Mutational analysis of an antibody Fv against a bacterial TUDOR domain-containing protein

The starting design was an antibody Fv that sat across strands and adjoining loops of a bacterial hypervirulence associated protein TUDOR domain-containing protein. All structures were predicted, and every outcome came from comparing computed interfaces rather than from measurement.

Target sequence: MAQKFQKNQYVRWNYGSGTAKGQIKESYKQKVTKTIKGNEVTRNASDDEPAYLIEQEDGDEVLKSESELSDA

Starting design: VH: EVQLVQSGAEVKKPGASVKVSCKASGYTKTSNLFHWVRQAPGQGLEWIGGINIYKRKTYYRRKFQGRVTMTADTSTSTVYMELSSLRSEDTAVYYCARKGKPSPDVPHETWYWGQGTLVTVSS VL: DVQVTQSPSSLSASVGDRVTITCRSSQSLQIGSGFNLLSWYLHKPGKAPQLLIYDASSRASGVPDRFSGSGSGTDFTLTISSLQPEDFATYYCLQLIKKPLTFGQGTKVEIK

Folding the sequences together gives this model.
């Protein structure tokens, strides 16, 4: 199953009624843990539900599952 | 509530250096990138540079490269901008600023600014 | 570097007037199909700058409805639909797509 988003693609995600955005840097199809802003963040990635490392314009990074994301 | 509090006004002679501090307080989801912006008398706003305190990465506008150093002390939530080899045209109000990221409580982008620090360079 | 140029540099207006300020960028500020990384600021002497509009058209928290932003790519507009006494200030656009970040030269809105 092809992943929905590609490296360097811009994506968005919601915080309640708010919206954030960033650019795909890496993708994962296995469980992944990253240290982000001093905290461990884990996603249970799979072929059916990839996870992505996303960089925002300020250089900050987030880790998100595919189902949390939309095209920007 | 997020606040950025800057150090007080400075008077310097040409050739000296100045170090302006910016202390962050308050809880919210905020960017790790701190910006420094200045306004000289009669001029517009000018971005000087910034520092991402988590990645420890600095960005400097080319005209300031070699004269500006930005640092951070994460234990006190304070960032610093040092400008060396001061000239009279460096007389300006210097601001620090930081973006607030959208969250459930604040679903819009916000920017938090320090109160400004007047640096006067005169012989 | 990305340059942004505002027009006009200054204008005189009366309370109640519709004011339009333009910002043109030397490169596209659009990412993907949905976001343009351009902000508008209001600045008064002795005060810190105040964010009005982000992402070209989104109002910041607490900003009155009379302020609106539009445009995409390289051409952007800030509109104040009915100028109020507190709106006499200098307005700046800011591009955020590429470092160094760059402000427009400013548009001073003065009382007629």
């Amino acid at each position: 199953m092809a992943q929905k988003f590609q490296k360097n693609q811009y994506v968005r995600w919601n915080y309640g009624s708010g919206t954030a955005k960033g650019q795909i840097k890496e993708s994962y199809k296995q469980k992944v843990t990253k240290t982000i802003k001093g905290n461990e963040v884990t996603r249970n990635a799979s072929d059916d539900e990839p996870a992505y490392l996303i960089e925002q314009e300020d250089g900050d990074e987030v880790l998100k599952s595919e189902s949390e994301l939309s095209d920007a | 509530e997020v606040q950025l509090v800057q150090s007080g006004a400075e008077v310097k002679k040409p050739g000296a250096s100045v170090k302006v501090s910016c202390k962050a307080s308050g809880y919210t989801k905020t960017s790790n990138l701190f910006h420094w912006v200045r306004q000289a008398p009669g001029q517009g706003l000018e971005w000087i540079g910034g520092i991402n305190i988590y990645k420890r990465k600095t960005y400097y506008r080319r005209k300031f490269q070699g004269r500006v150093t930005m640092t951070a002390d994460t234990s006190t939530s304070t960032v610093y901008m040092e400008l060396s080899s001061l000239r009279s045209e460096d007389t300006a109000v210097y601001y620090c600023a930081r973006k607030g990221k959208p969250s459930p409580d604040v679903p819009h982008e916000t920017w938090y600014w320090g109160q400004g620090t007047l640096v006067t360079v005169s012989s | 570097d990305v340059q942004v140029t505002q027009s006009p540099s200054s204008l005189s207006a009366s309370v109640g007037d519709r004011v339009t300020i333009t910002c043109r960028s030397s490169q596209s500020l659009q990412i993907g199909s949905g976001f343009n990384l351009l902000s508008w600021y209001l600045h008064k002497p002795g005060k810190a700058p105040q964010l009005l509009i982000y992402d070209a058209s989104s109002r910041a928290s607490g900003v009155p409805d009379r302020f609106s932003g539009s445009g995409s790519g390289t051409d952007f507009t800030l509109t104040i639909s009915s100028l109020q006494p507190e709106d006499f200030a200098t307005y700046y656009c800011l591009q955020l797509i590429k470092k160094p970040l760059t402000f427009g030269q400013g548009t001073k809105v003065e009382i007629k």

Residues are numbered sequentially along each chain, not by an antibody scheme. The heavy-chain loops met an acidic stretch of the target, comprising Glu55, Glu57, Asp58, Asp60 and Glu61, mainly through hydrogen bonds and salt bridges. Light-chain CDR-L1 lay against target Tyr10, Arg12, Lys21 and Ala72, and light-chain Asp55 paired with target Lys21. The best design at each stage served as the parent sequence for the next.

(1) Heavy-chain Pro104Arg was predicted to diminish binding sharply. This CDR-H3 proline had only grazed target Tyr15, and the mutant could not be placed reliably. With so little direct contact at stake, the proline may have mattered for loop shape, or the long, charged arginine may have been hard to accommodate.

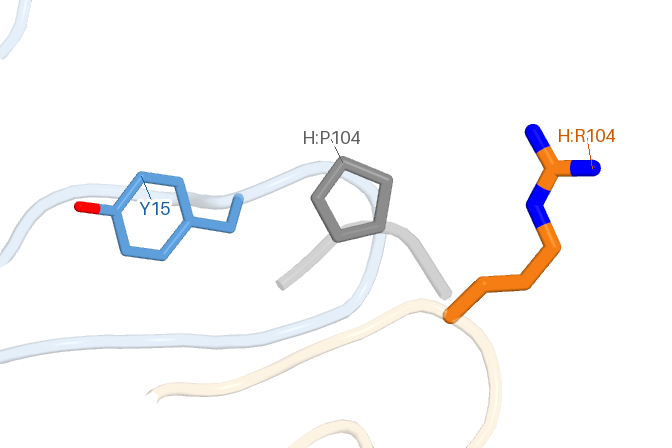
Heavy-chain Pro104Arg, overlaid on the parent pose near target Tyr15, with the old side chain gray, the new one orange and the target blue. In every panel, a dashed line is a polar contact in that particular model; the description keeps to bonds found in a majority of the models.

(2) With heavy-chain Pro107Asn, the modelled interface deteriorated severely. The proline had lightly touched target Ser17, Gly18 and Thr19, whereas the mutant had no dependable binding mode. Proline restricts backbone rotation, so asparagine may have loosened CDR-H3.

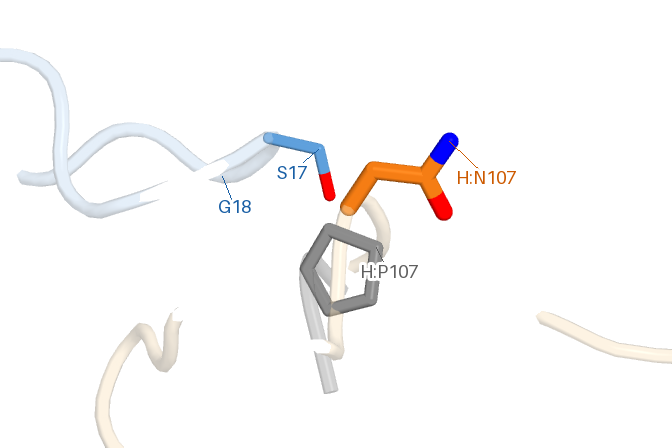
Heavy-chain Pro107Asn beside target Ser17 and Gly18.

(3) The design carrying heavy-chain Pro102Phe/light-chain Ser33Ile was expected to be a weaker binder. The proline had rested against target Tyr15, and the serine had hydrogen-bonded to the backbone of target Ala72. Isoleucine lacks a hydroxyl and phenylalanine lacks proline's rigidity, but the new pose was uncertain and the two effects could not be separated.

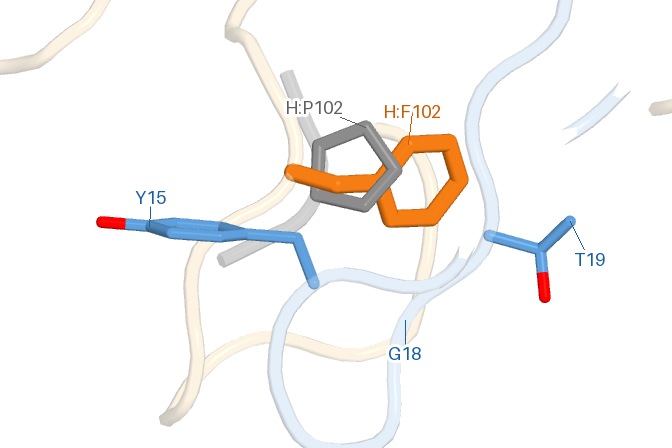
Heavy-chain Pro102Phe with target Tyr15, Gly18 and Thr19.

(4) Heavy-chain Lys101Tyr was predicted to boost binding and was carried forward. The CDR-H3 lysine had hydrogen-bonded to target Gln56 and formed salt bridges with Asp58 and Asp60, but lay close to the like-charged target Lys37. Tyrosine packed against target Gln56 and Asp60 and hydrogen-bonded to Asp60 and the Asp58 backbone. Nearby, the heavy-chain Thr30 backbone gained a hydrogen bond to target Lys37, while heavy-chain Lys55 lost its salt bridge to target Glu61. Broader packing and relief of repulsion probably outweighed the lost charge pairs.

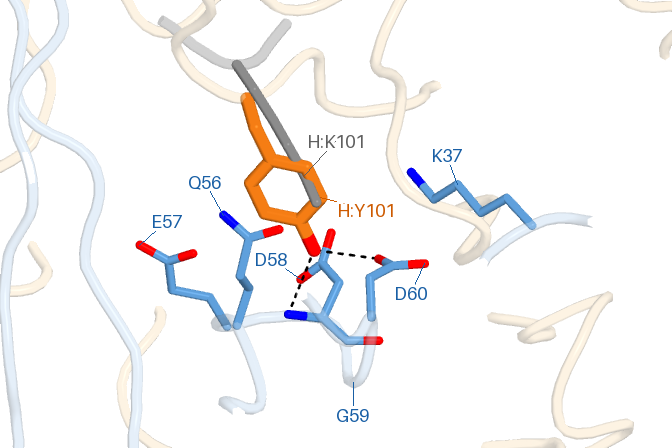
Heavy-chain Lys101Tyr among target Lys37 and Gln56 through Asp60.

(5) The heavy-chain Lys55Tyr design was predicted to bind more weakly than the new parent sequence. In CDR-H2, the lysine had formed a salt bridge with target Glu55 and both packed against Gly59 and hydrogen-bonded to its backbone. Tyrosine merely brushed target Gly59 and Glu61, suggesting that this acidic edge favored a flexible, positive side chain.

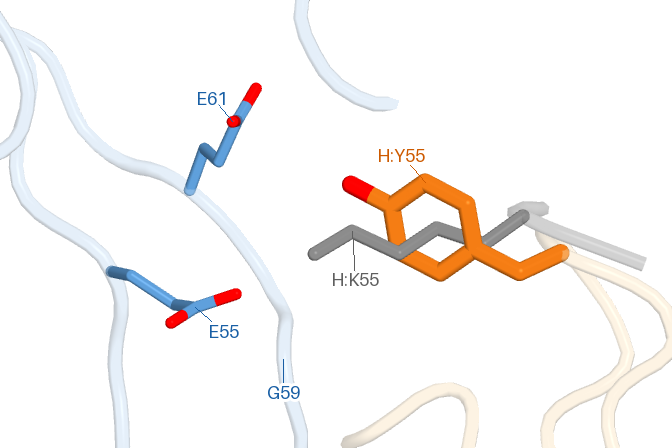
Heavy-chain Lys55Tyr near target Glu55, Gly59 and Glu61.

(6) Light-chain Gly32Ser gave what was expected to be a much weaker binder. The CDR-L1 glycine had made only marginal contact with target Tyr10, and no reliable pose emerged with serine. The loop may have needed a backbone conformation that glycine adopts most easily.

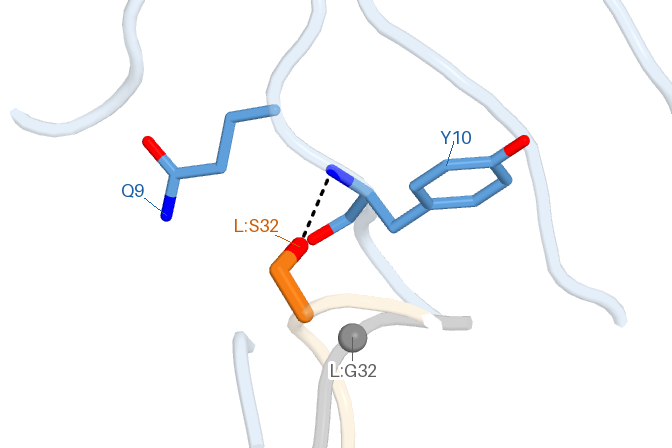
Light-chain Gly32Ser beside target Gln9 and Tyr10.

(7) The modelled interface deteriorated with heavy-chain Leu33Asn. Like the CDR-H1 leucine, asparagine lay against target Asp58, and it added hydrogen bonds to Asp60 and the Asp58 backbone. However, heavy-chain Ser31 lost its packing on target Asp58, and heavy-chain Lys55 lost its bonds to target Glu55 and Gly59. The new hydrogen bonds apparently did not repay these losses.

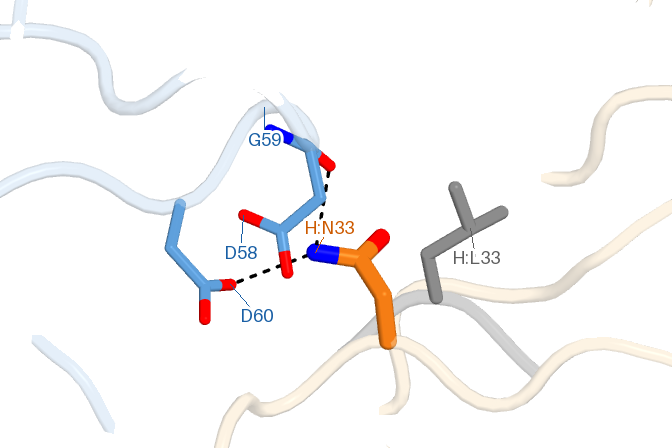
Heavy-chain Leu33Asn with target Asp58, Gly59 and Asp60.

(8) The modelled interface improved with heavy-chain Lys29Tyr/Asn32Ser, and both CDR-H1 mutations entered the parent sequence. Position 29 made no persistent target contact before or after. Serine reproduced asparagine's side-chain and backbone hydrogen bonds to target Asp60, while heavy-chain Lys55 lost its hydrogen bond to target Gly59. The contacts did not explain the gain, and neither mutation was tested alone.

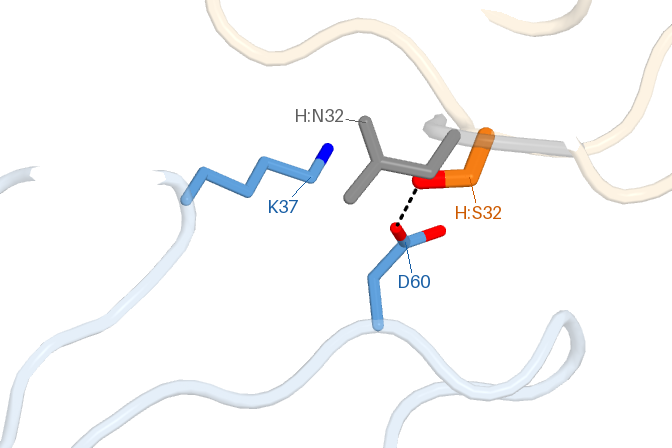
Heavy-chain Asn32Ser near target Lys37 and Asp60.

(9) Heavy-chain Glu109Asp was predicted to diminish binding greatly. The glutamate had sat near the like-charged target Glu57, and the shorter aspartate made no lasting contact. Although CDR-H2 gained contacts, heavy-chain Tyr101 lost its hydrogen bond to target Asp58, and heavy-chain Pro102 and Pro104 lost packing on target Ala20 and Tyr15, respectively. Any relief of repulsion seemed to be outweighed by poorer seating of CDR-H3.

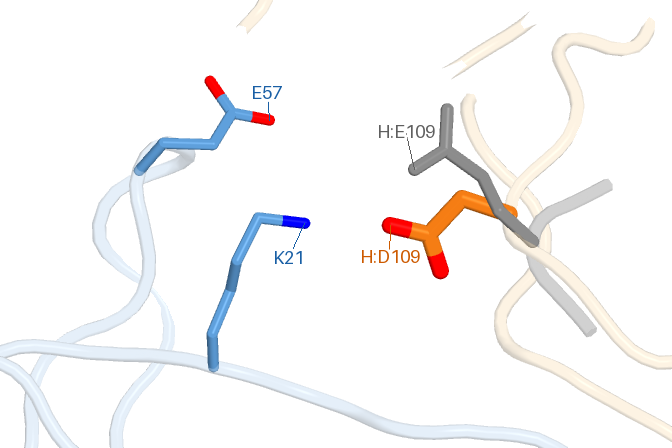
Heavy-chain Glu109Asp with target Lys21 and Glu57.

(10) With light-chain Phe35Leu, the Fv was predicted to bind more weakly. The CDR-L1 phenylalanine had spanned target Arg12, Thr19, Lys21 and Ala72, whereas leucine reached only the last two. The broad aromatic ring probably covered this surface better.

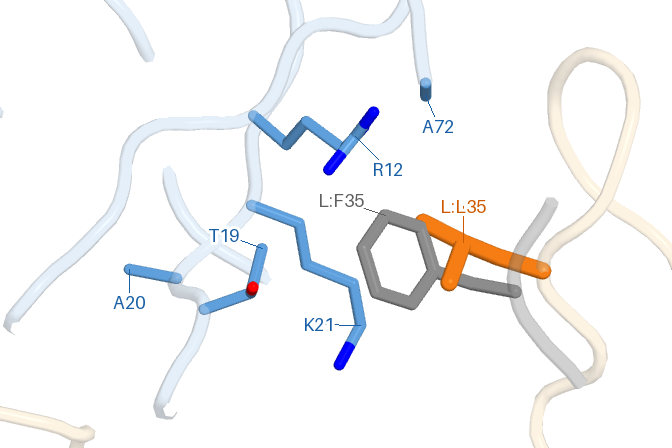
Light-chain Phe35Leu among target Arg12, Thr19, Ala20, Lys21 and Ala72.

(11) Heavy-chain Pro102Asn/light-chain Ile31Leu made the modelled interface deteriorate severely. In the parent sequence, the proline lay against target Thr19 and Ala20, and the isoleucine against target Tyr10 and Lys21. The mutant could not be positioned with confidence. Altered loop shape or packing at either site could have been responsible.

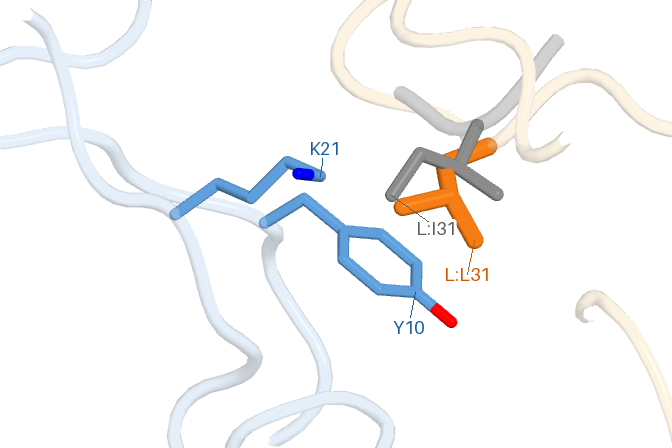
Light-chain Ile31Leu beside target Tyr10 and Lys21.

(12) The heavy-chain Tyr101Arg design was expected to be a weaker binder. Arginine gave up tyrosine's packing on target Gln56, Glu57 and Asp60 and behaved much like the original lysine, pairing with Asp58 and Asp60 while approaching target Lys37. Heavy-chain Pro102 also lost its packing on target Thr19 and Ala20. This supported the inference that a positive charge suited the site less well than tyrosine, despite the surrounding acids.

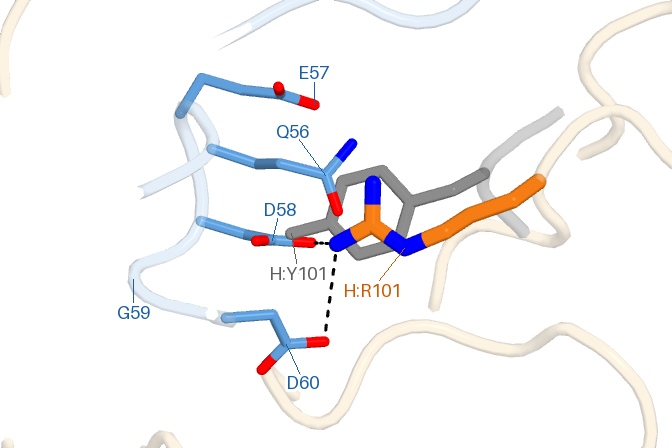
Heavy-chain Tyr101Arg with target Gln56 through Asp60.

(13) The combination heavy-chain Ser31Asn/light-chain Gly32Phe was predicted to bind far more weakly. Asparagine kept serine's packing on target Asp58 but lost the hydrogen bond. Phenylalanine reached target Tyr10, Val11, Arg12, Asp71 and Ala72, far more than glycine had, yet light-chain Ser33 lost its hydrogen bonds to Ala72. The result was consistent with the preference for glycine in design 6, although the heavy-chain mutation may also have contributed.

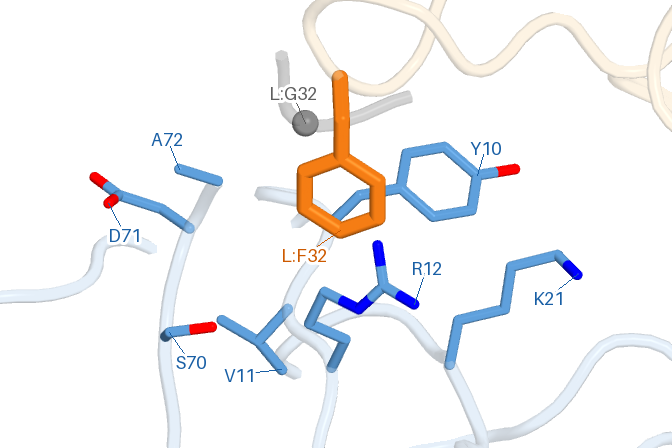
Light-chain Gly32Phe near target Tyr10, Val11, Arg12, Asp71 and Ala72, with the parent overlaid on the new pose.

(14) The light-chain Gly34Trp design was predicted to bind more tightly and became the parent sequence. Glycine had scarcely reached target Arg12 and Ala72, whereas tryptophan packed against both. Heavy-chain His108 gained packing on target Ser17, and light-chain Ser33 lost one hydrogen bond to target Ala72. The indole, a ring well suited to lying against arginine, probably covered previously unused surface.

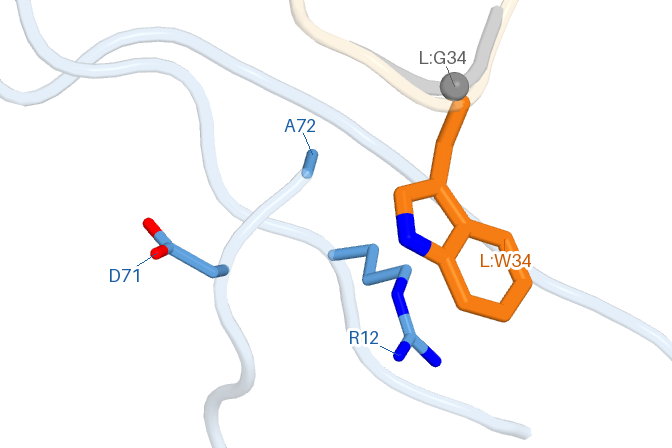
Light-chain Gly34Trp beside target Arg12, Asp71 and Ala72.

(15) Heavy-chain Tyr101His/Pro102Phe was predicted to diminish binding. Histidine only skimmed target Lys37 and Asp58, without tyrosine's packing and hydrogen bonds. Phenylalanine lay against target Tyr15 and Gly18, where proline had met Thr19 and Ala20. The pose shifted, and heavy-chain Lys99 lost its salt bridge to target Asp58. Contacts gained elsewhere apparently did not compensate, and the effect could not be assigned to either mutation.

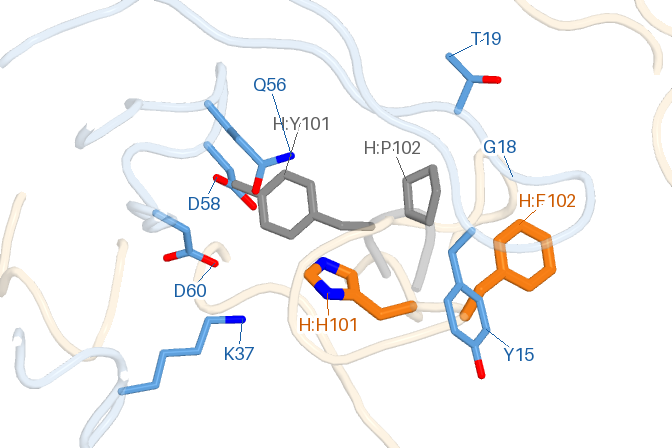
Heavy-chain Tyr101His/Pro102Phe with target Tyr15, Gly18, Thr19, Lys37, Gln56, Asp58 and Asp60.

Design 14 was the best overall and was expected to be a much stronger binder than the starting design. It carried heavy-chain Lys29Tyr/Asn32Ser/Lys101Tyr and light-chain Gly34Trp.

Final design: VH: EVQLVQSGAEVKKPGASVKVSCKASGYTYTSSLFHWVRQAPGQGLEWIGGINIYKRKTYYRRKFQGRVTMTADTSTSTVYMELSSLRSEDTAVYYCARKGYPSPDVPHETWYWGQGTLVTVSS VL: DVQVTQSPSSLSASVGDRVTITCRSSQSLQIGSWFNLLSWYLHKPGKAPQLLIYDASSRASGVPDRFSGSGSGTDFTLTISSLQPEDFATYYCLQLIKKPLTFGQGTKVEIK

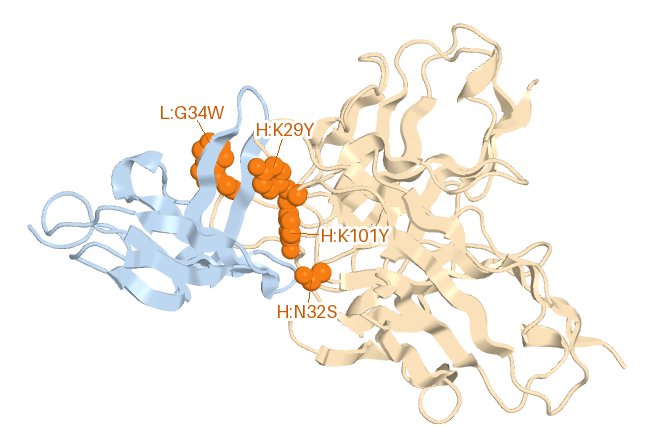
The final complex, with the target pale blue, the binder pale orange and side chains that differ from the start as orange spheres.

Along the target's acidic stretch, the predictions favored a mixture of charged and neutral partners. Heavy-chain Lys55 and Lys99 supplied salt bridges, heavy-chain Ser31 and Ser32 supplied hydrogen bonds, and nonpolar heavy-chain Leu33 was preferred to asparagine. At heavy-chain position 101, near target Lys37, they favored tyrosine, which could pack and hydrogen-bond without a positive charge. Over target Arg12, Lys21 and Ala72, they favored large aromatics at light-chain positions 34 and 35, alongside light-chain Ile31 and Asp55.

The predictions disfavored replacing residues that probably shaped the loops, even where direct contact was slight: heavy-chain Pro104, Pro107 and Glu109, and light-chain Gly32. Heavy-chain Pro102 also seemed worth keeping, although it was changed only in double mutants. Added contacts were a poor guide to predicted binding unless weighed against those that neighboring residues lost.